# Fitting a minibinder to a *Helicobacter bilis* NYN domain

How can one small protein satisfy a surface that mixes oily side chains, charges of both signs and the polar backbone of a strand? Nonpolar groups favour burial, while charges and hydrogen-bonding groups need partners to make up for the water they lose. This site on an NYN domain-containing protein from *Helicobacter bilis* poses these problems together.

The target sequence is: MAVKRPRVAIVFDSENNAAQTRQRITTSMERVLRHGNVVLKAAFGFASKRLQQTYREYGITNYSRNGRIDTQKNIADMRICKYAKEHYREFDCLVIVSDDNDFTPLLTFLKEKGKRVVVYGTQKVGRMLLCESNEYYELRKVCQ

The starting binder, with 73 residues, three helices and a strand, is: QKRKRSREDEEEEERVIRLYKRIRRRAREEDKDDDVEYVIRLTPEQRRQFRRAMFHDPKYQKILKKFLKFSAQ

Modelled complex:
Amino acid sequence: MAVKRPRVAIVFDSENNAAQTRQRITTSMERVLRHGNVVLKAAFGFASKRLQQTYREYGITNYSRNGRIDTQKNIADMRICKYAKEHYREFDCLVIVSDDNDFTPLLTFLKEKGKRVVVYGTQKVGRMLLCESNEYYELRKVCQ
Amino acid sequence: QKRKRSREDEEEEERVIRLYKRIRRRAREEDKDDDVEYVIRLTPEQRRQFRRAMFHDPKYQKILKKFLKFSAQ
Repeated sequence: MAVKRPRVAIVFDSENNAAQTRQRITTSMERVLRHGNVVLKAAFGFASKRLQQTYREYGITNYSRNGRIDTQKNIADMRICKYAKEHYREFDCLVIVSDDNDFTPLLTFLKEKGKRVVVYGTQKVGRMLLCESNEYYELRKVCQ
Repeated sequence: QKRKRSREDEEEEERVIRLYKRIRRRAREEDKDDDVEYVIRLTPEQRRQFRRAMFHDPKYQKILKKFLKFSAQ
């Protein structure tokens, strides 16, 4: 009897170091397949042209903005939280690529809705974010 | 509503930080291969302890307040 695979959403915080290299995006997209079937792929915040090109290569819907508008900080945080709250019925598991503790209450909210929450971060990951996640993976730099 | 911290809250936070650092160090030591990621998992008991300390932390209360503002929009 086949077990139904979880539906997975992955979101990238483009303004965070965890999501600012091609290698980290590539590793994230390879690892996310371990959690189930990927049904949503989205990126938020300011992103360089190179990063936006990498998003396109992986079919990641890019909600990033060209250029910088310095009128409101934490734009990525706000958009990711709204996106997740609008779409949580479409997934069983959220993977968030970020170090930022500001996402910690979002993890709590999603767990209360019965979702599994996974963080892909760096060595700078916030303690609260890591500890509230169900799983944490550290995206290390590849040194040459 | 303002939350005040007690000495017991501060001592619990210190214990939680020390435990967290130990868990992080052990996870890095168990990952002997030179790869680009590793996995950290908490036991249910560790998760309960960390959540209790987090909910009493003023930094978390500020983060929660911001999140609730996002949700109201």

All structures and binding effects described here come from computation, and none has been measured. Substitutions are always in the binder. Each design is built on the current lead, the best so far, and compared with it.

## Y20Q + Q73D

Binder Y20, in helix 1, rests against target R127, L130 and C131, while the terminal Q73 grazes target K82. How would a version with Y20Q + Q73D compare?

Its predicted affinity is far lower. Q20 only brushes target V125 and L130, and D73 finds no lasting partner. Glutamine probably cannot replace the ring's broad nonpolar face, although the two substitutions are not separated.

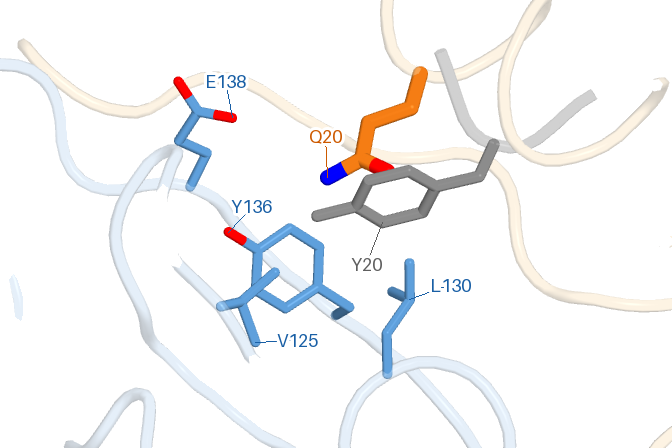
Y20Q near target V125, L130, Y136 and E138, with the old side chain in gray, the new one in orange and target residues in blue. Throughout, dashed lines are the polar contacts of just the one model drawn; the text goes by what most predictions agree on, which may be fewer bonds.

## V39N + Q73M

Binder V39, in the strand, lies against target Y137, and Q73 skims target K82. Is V39N + Q73M beneficial, detrimental or neutral?

It is predicted to be strongly detrimental, and no reliable complex emerges. Asparagine is polar and less suited to strands than valine, which may weaken the fit against the tyrosine. Q73M could also contribute.

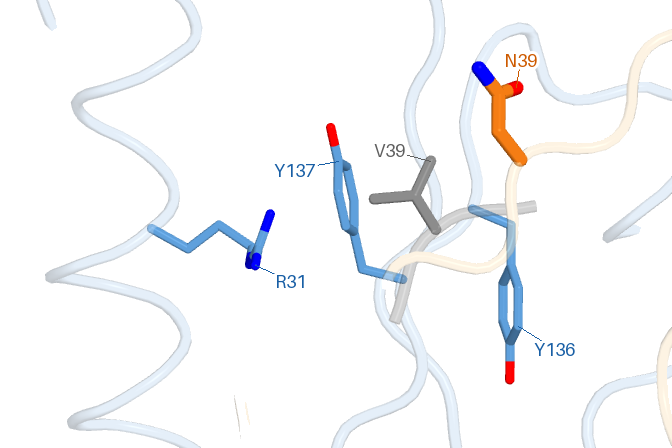
V39N laid onto the earlier design's pose, near target R31, Y136 and Y137.

## S71F

Binder S71, late in helix 3, hydrogen-bonds to target K85. What verdict does S71F earn?

It is very unfavourable in the prediction, which leaves the binder's placement uncertain. Phenylalanine cannot accept that hydrogen bond, and its ring may be too large for the space.

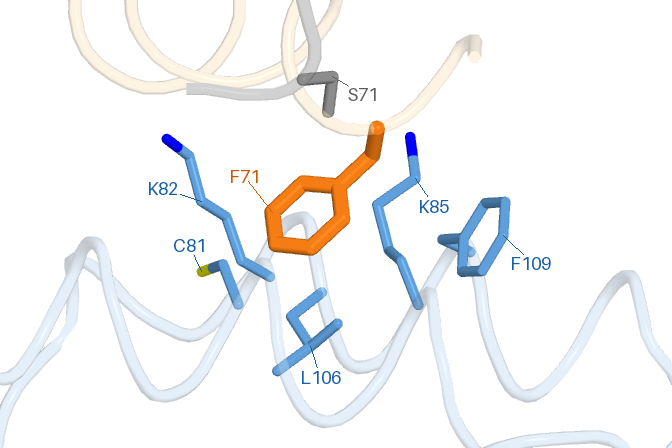
S71F laid onto the earlier design's pose, near target C81, K82, K85, L106 and F109.

## R24E

Binder R24, in helix 1, touches target L130 and forms a salt bridge with target E138. Imagine changing only this residue, to glutamate: what happens to affinity?

Predicted affinity falls steeply, with no dependable binding arrangement. The likely cause is charge reversal, which turns attraction to target E138 into repulsion.

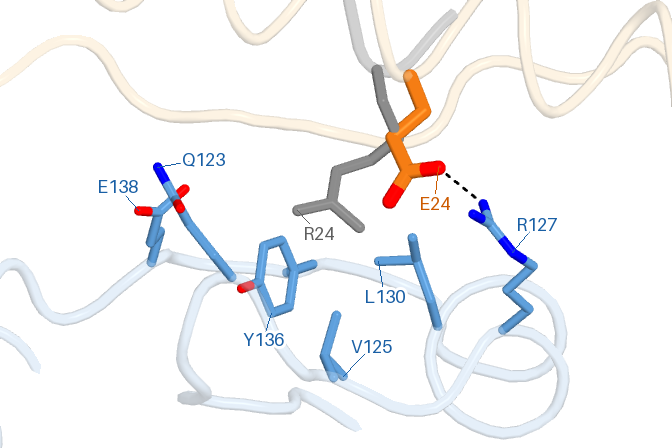
R24E with target R127, L130, Y136 and E138 among its neighbours.

## Y38K + I63V

Binder Y38 pairs its backbone with target E138, while also lying against that residue and making a further hydrogen bond to it. Binder I63, in helix 3, nestles against target N101, D102 and P105. Does Y38K + I63V help, hurt or do nothing?

The prediction is that it hurts badly, and the complex cannot be placed with confidence. Lysine could attract the glutamate but lacks tyrosine's flat ring, and valine is a carbon short of isoleucine. Either loss of surface might be responsible.

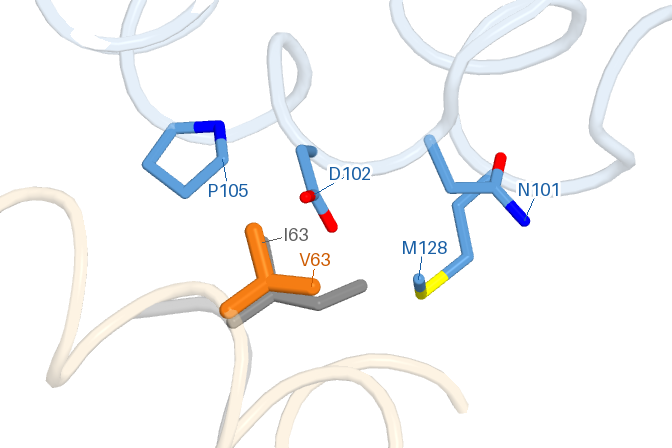
I63V beside target N101, D102, P105 and M128.

## L64P

Binder L64, within helix 3, leans on target P105. How should L64P be judged?

Modelled binding goes sharply down, and no convincing pose remains. Proline has no backbone NH to continue a helix's hydrogen bonding, so it probably distorts helix 3 as well as removing the leucine contact.

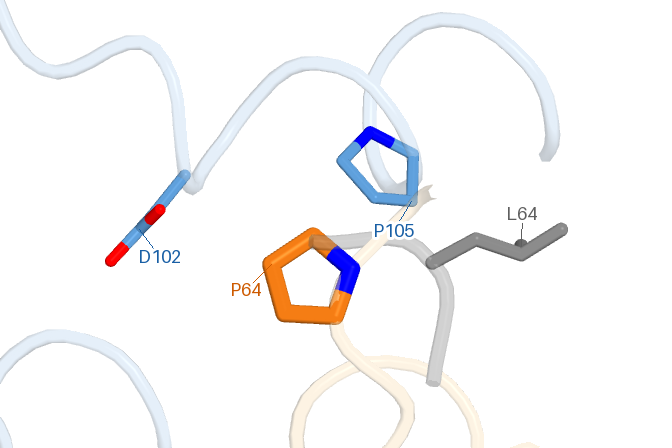
L64P beside target D102 and P105.

## R51Y + Q73L

Binder R51, in helix 2, makes a salt bridge with target E132 but also sits near the like charge of target K111. Q73 lightly touches target K82. How would a binder with R51Y + Q73L fare?

Much weaker binding is expected, with no well-defined complex. Losing the salt bridge may cost more than relieving the repulsion gains, though the share due to Q73L is unknown.

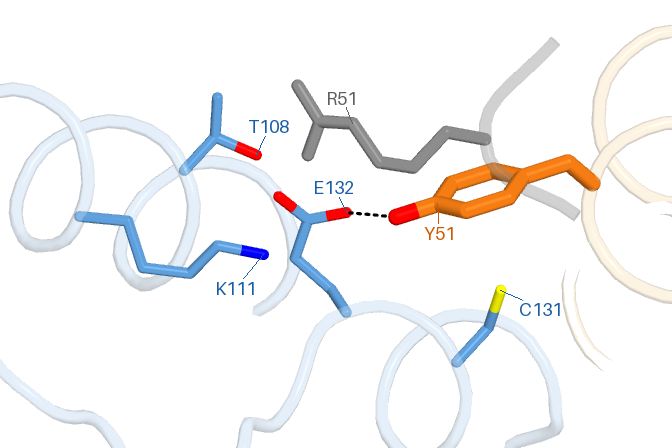
R51Y among target T108, K111, C131 and E132.

## L42D

Binder L42, in the loop after the strand, covers target C131. Which label fits L42D: beneficial, detrimental or neutral?

Detrimental, according to the prediction. D42 forms a salt bridge with target R127, but the binder shifts. Its F50 gains contact with target R127 and M128, while its Y20 loses target R127, L130 and C131. The new charge pair apparently does not repay the disturbed nonpolar packing.

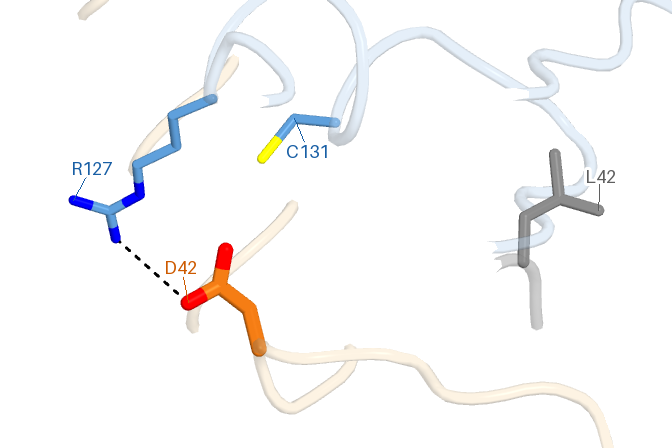
L42D near target R127 and C131, with the old binder laid onto the new pose.

## D35V + E37I

Binder D35, in the loop before the strand, grazes target R140. Binder E37 forms a salt bridge with target R31 and a backbone hydrogen bond with target E138. What is the verdict on D35V + E37I?

It is unfavourable, as predicted binding goes down. V35 meets target V142, and I37 lies against target R31, Y137 and L139. However, both polar links of E37 disappear, binder Y38 loses a hydrogen bond to target E138, and binder Y20 leaves target R127 and C131. The added nonpolar contact seems a poor exchange for these.

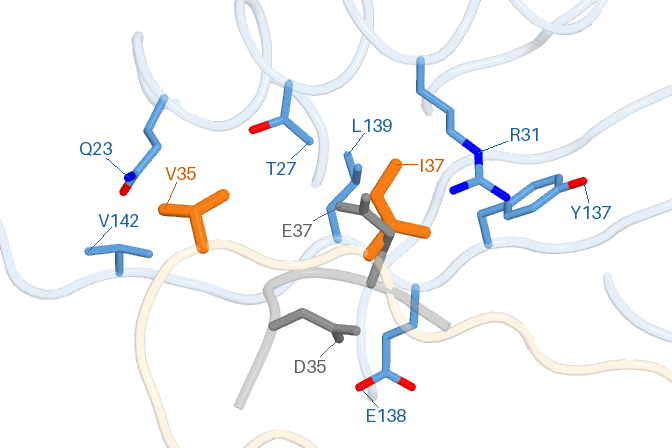
D35V + E37I with target R31, Y137, E138, L139 and V142 nearby.

## I17Y

Binder I17, in helix 1, only just reaches target R127. Suppose I17Y is the sole change: how does affinity compare?

It is predicted to be far lower. Y17 does settle against target R127, as aromatic rings often do with arginine, so the contacts do not explain the loss.

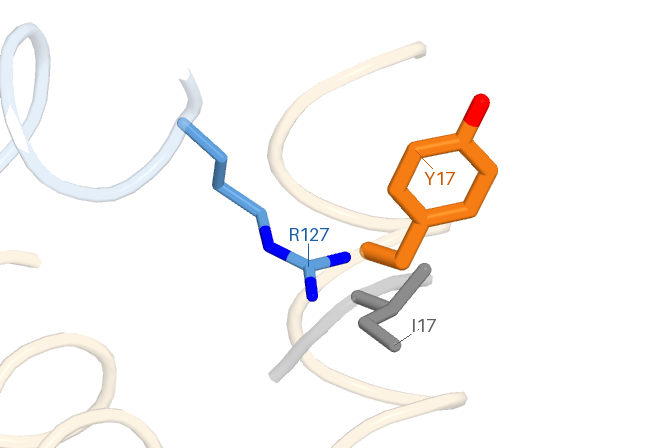
I17Y beside target R127.

## D31A

Binder D31, in the loop after helix 1, has no consistent contact with the target. Is D31A helpful, harmful or neutral?

It is predicted to be helpful, and this design becomes the current lead. A31 merely brushes target R140, and binder Y60 loses contact with target P105. These changes hardly account for the gain. One possibility is that removing a charge lets this acidic loop settle more easily.

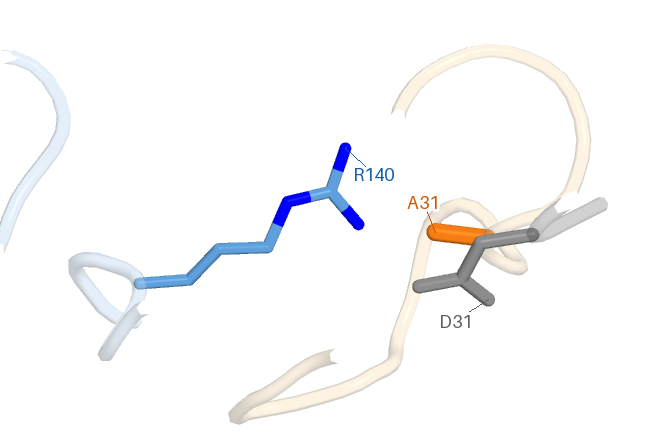
D31A near target R140.

## I17E + I40V

In the current lead, binder I17 skims target R127. Binder I40, in the strand, rests on target Y136 and pairs with its backbone. What verdict does I17E + I40V receive?

Favourable: predicted binding goes up, and both substitutions join D31A in the current lead. E17 forms a salt bridge with target R127, as binder E13 now does too. V40 keeps the Y136 contacts and also touches target L130. Binder V36 gains target V142, while binder D33 loses a backbone hydrogen bond to target R140.

Given the tyrosine result, opposite charge may suit position 17 better than bulk does, and valine is well suited to a strand. Neither substitution can be credited alone.

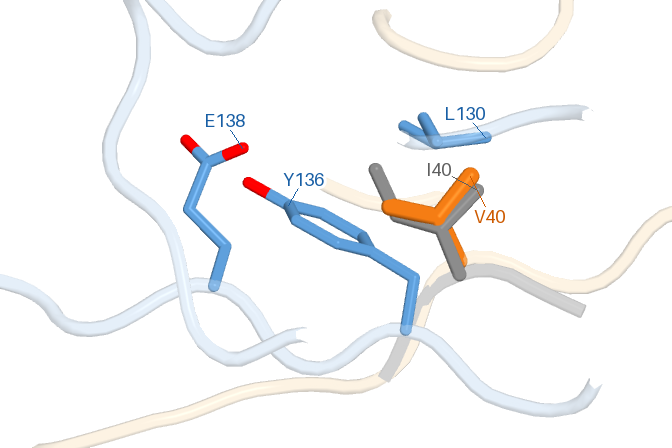
I40V beside target L130, Y136 and E138.

## D35F + Q73V

Binder D35 now lightly touches target R140 and V142, and Q73 still grazes target K82. How would a version with D35F + Q73V compare?

Its computed affinity is far lower. The binder moves, placing F35 against target R127, and V73 has no stable partner. New contacts appear, including binder V39 with target C131, but binder E13, E17 and Y20 all lose target R127. The ring may favour a competing arrangement that displaces helix 1, though Q73V is not ruled out.

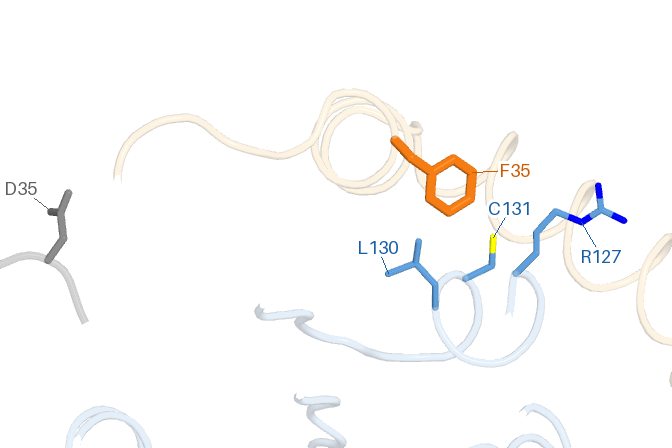
D35F near target R127, L130 and C131, with the old binder laid onto the new pose.

## K66R

Binder K66, in helix 3, forms a salt bridge with target D102. Would you call K66R beneficial, detrimental or neutral?

The prediction is neutral, so the current lead keeps lysine. R66 pairs with target D77 as well as D102, and binder F67 gains contact with target K85. Either positive side chain seems adequate here, and the extra contacts bring no clear benefit.

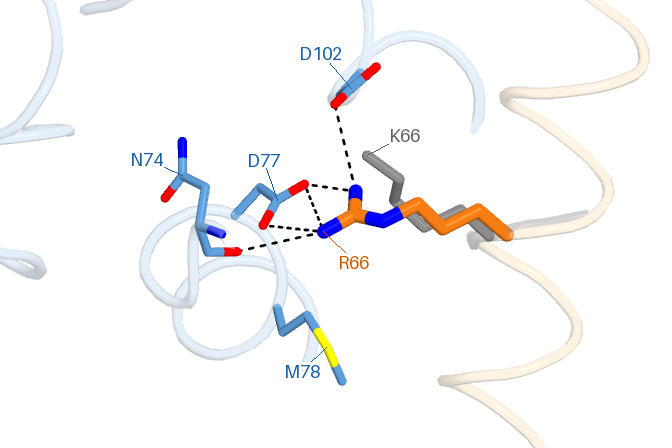
K66R among target N74, D77, M78 and D102.

## Y20D + Y38R

Binder Y20 covers target R127, L130 and C131. Binder Y38 hydrogen-bonds to target E138 and lies against both E138 and R140. How should Y20D + Y38R be judged?

It is very unfavourable for predicted binding. Neither new residue holds a steady contact, and the salt bridges from binder E13 to target R127 and from binder R24 to target E138 vanish. Although each new charge looks complementary to a nearby target residue, charge apparently cannot stand in for this pair of rings.

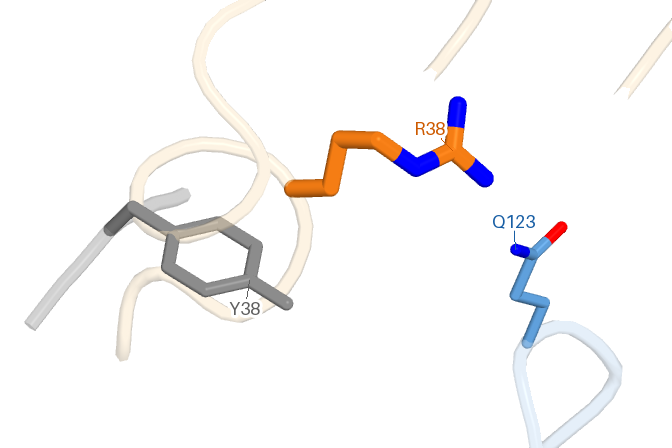
Y38R near target Q123, with the old binder laid onto the new pose.

## Y38T + M54V

Binder Y38 lies along target E138 and R140, hydrogen-bonding to the former, and M54, in helix 2, spans target T104 and M128. What would Y38T + M54V do to affinity?

The model predicts a large drop. T38 retains only the backbone pairing with target E138, and V54 reaches only target M128. Binder V40 also loses its backbone bond to target Y136, and binder E13 and V36 lose target R127 and V142, respectively. The shorter side chains probably leave the interface underfilled, but their effects cannot be separated.

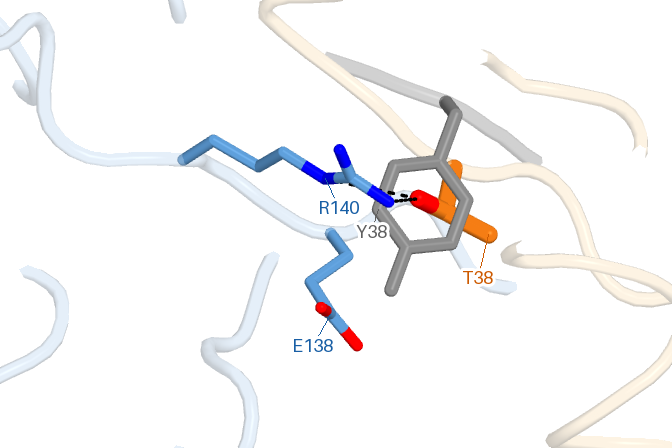
Y38T beside target E138 and R140.

## D33L

Binder D33, in the loop before the strand, makes only glancing contact with target R140. Is D33L beneficial, detrimental or neutral?

It is predicted to be detrimental. L33 finds no steady partner, binder K32 and V36 lose their backbone hydrogen bonds to target R140, and V36 leaves target V142. Gains elsewhere, including a salt bridge from binder R28 to target E138, evidently do not compensate. Aspartate may help shape this loop, so the benefit of D31A does not extend to every nearby acid.

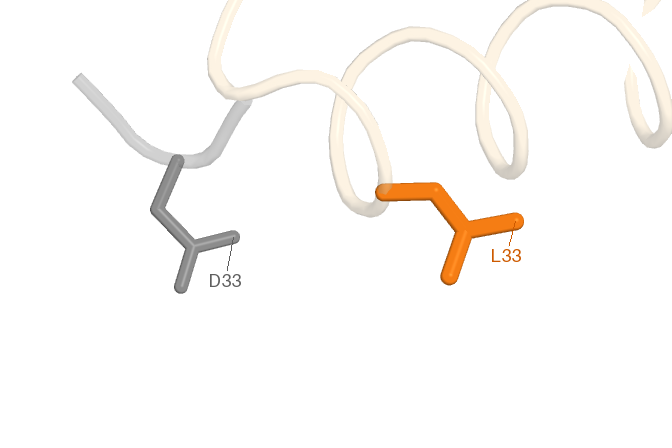
D33L, with the old binder laid onto the new pose and no target residue close enough to be drawn.

## The resulting binder

The best design carries I17E + D31A + I40V. It is predicted to bind far better than the starting binder, with a confidently modelled interface.

Its sequence is: QKRKRSREDEEEEERVERLYKRIRRRAREEAKDDDVEYVVRLTPEQRRQFRRAMFHDPKYQKILKKFLKFSAQ

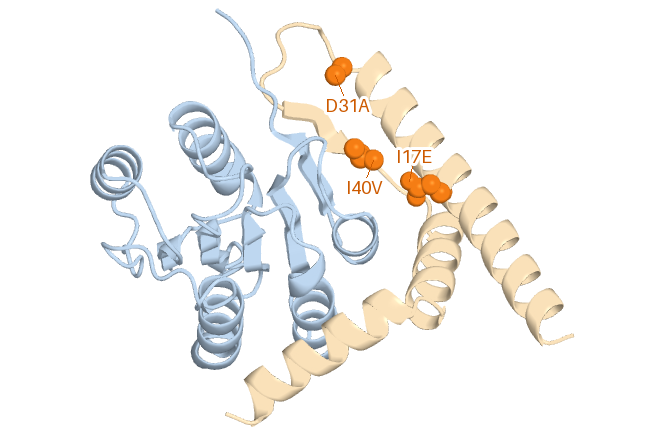
The whole final complex, with the target in pale blue, the binder in pale orange and the side chains of E17, A31 and V40 as orange spheres.

## What this target wants

The predictions favour a binder strand paired with target Y136 and E138, with an aromatic Y38 and nonpolar, branched residues at 39 and 40. The preceding loop holds target R140 through its backbone and does best with A31 and a retained D33. Binder Y20, V40, L42 and F50 supply nonpolar cover for target L130 and C131, and the long M54 reaches target T104 and M128. In helix 3, the nonpolar I63, L64, F67 and F70 line the surface around target P105 and C81, while the small, polar S71 meets target K85.

Charges are favoured where they complement this packing: binder E13 and E17 facing target R127, binder R24 facing target E138, binder E37 facing target R31, binder R51 facing target E132, and lysine or arginine at binder position 66 facing target D102. Several of these preferences rest on paired substitutions or modelled contacts alone, and binder position 73 is never tested by itself.

The predictions argue against reversing the charge at binder position 24, putting proline in helix 3, adding rings at 17 or 71, and placing large nonpolar residues at 33 or, less certainly, 35. They also discourage trading established nonpolar contacts for a possible salt bridge, since a new contact can come at the expense of the surrounding fit.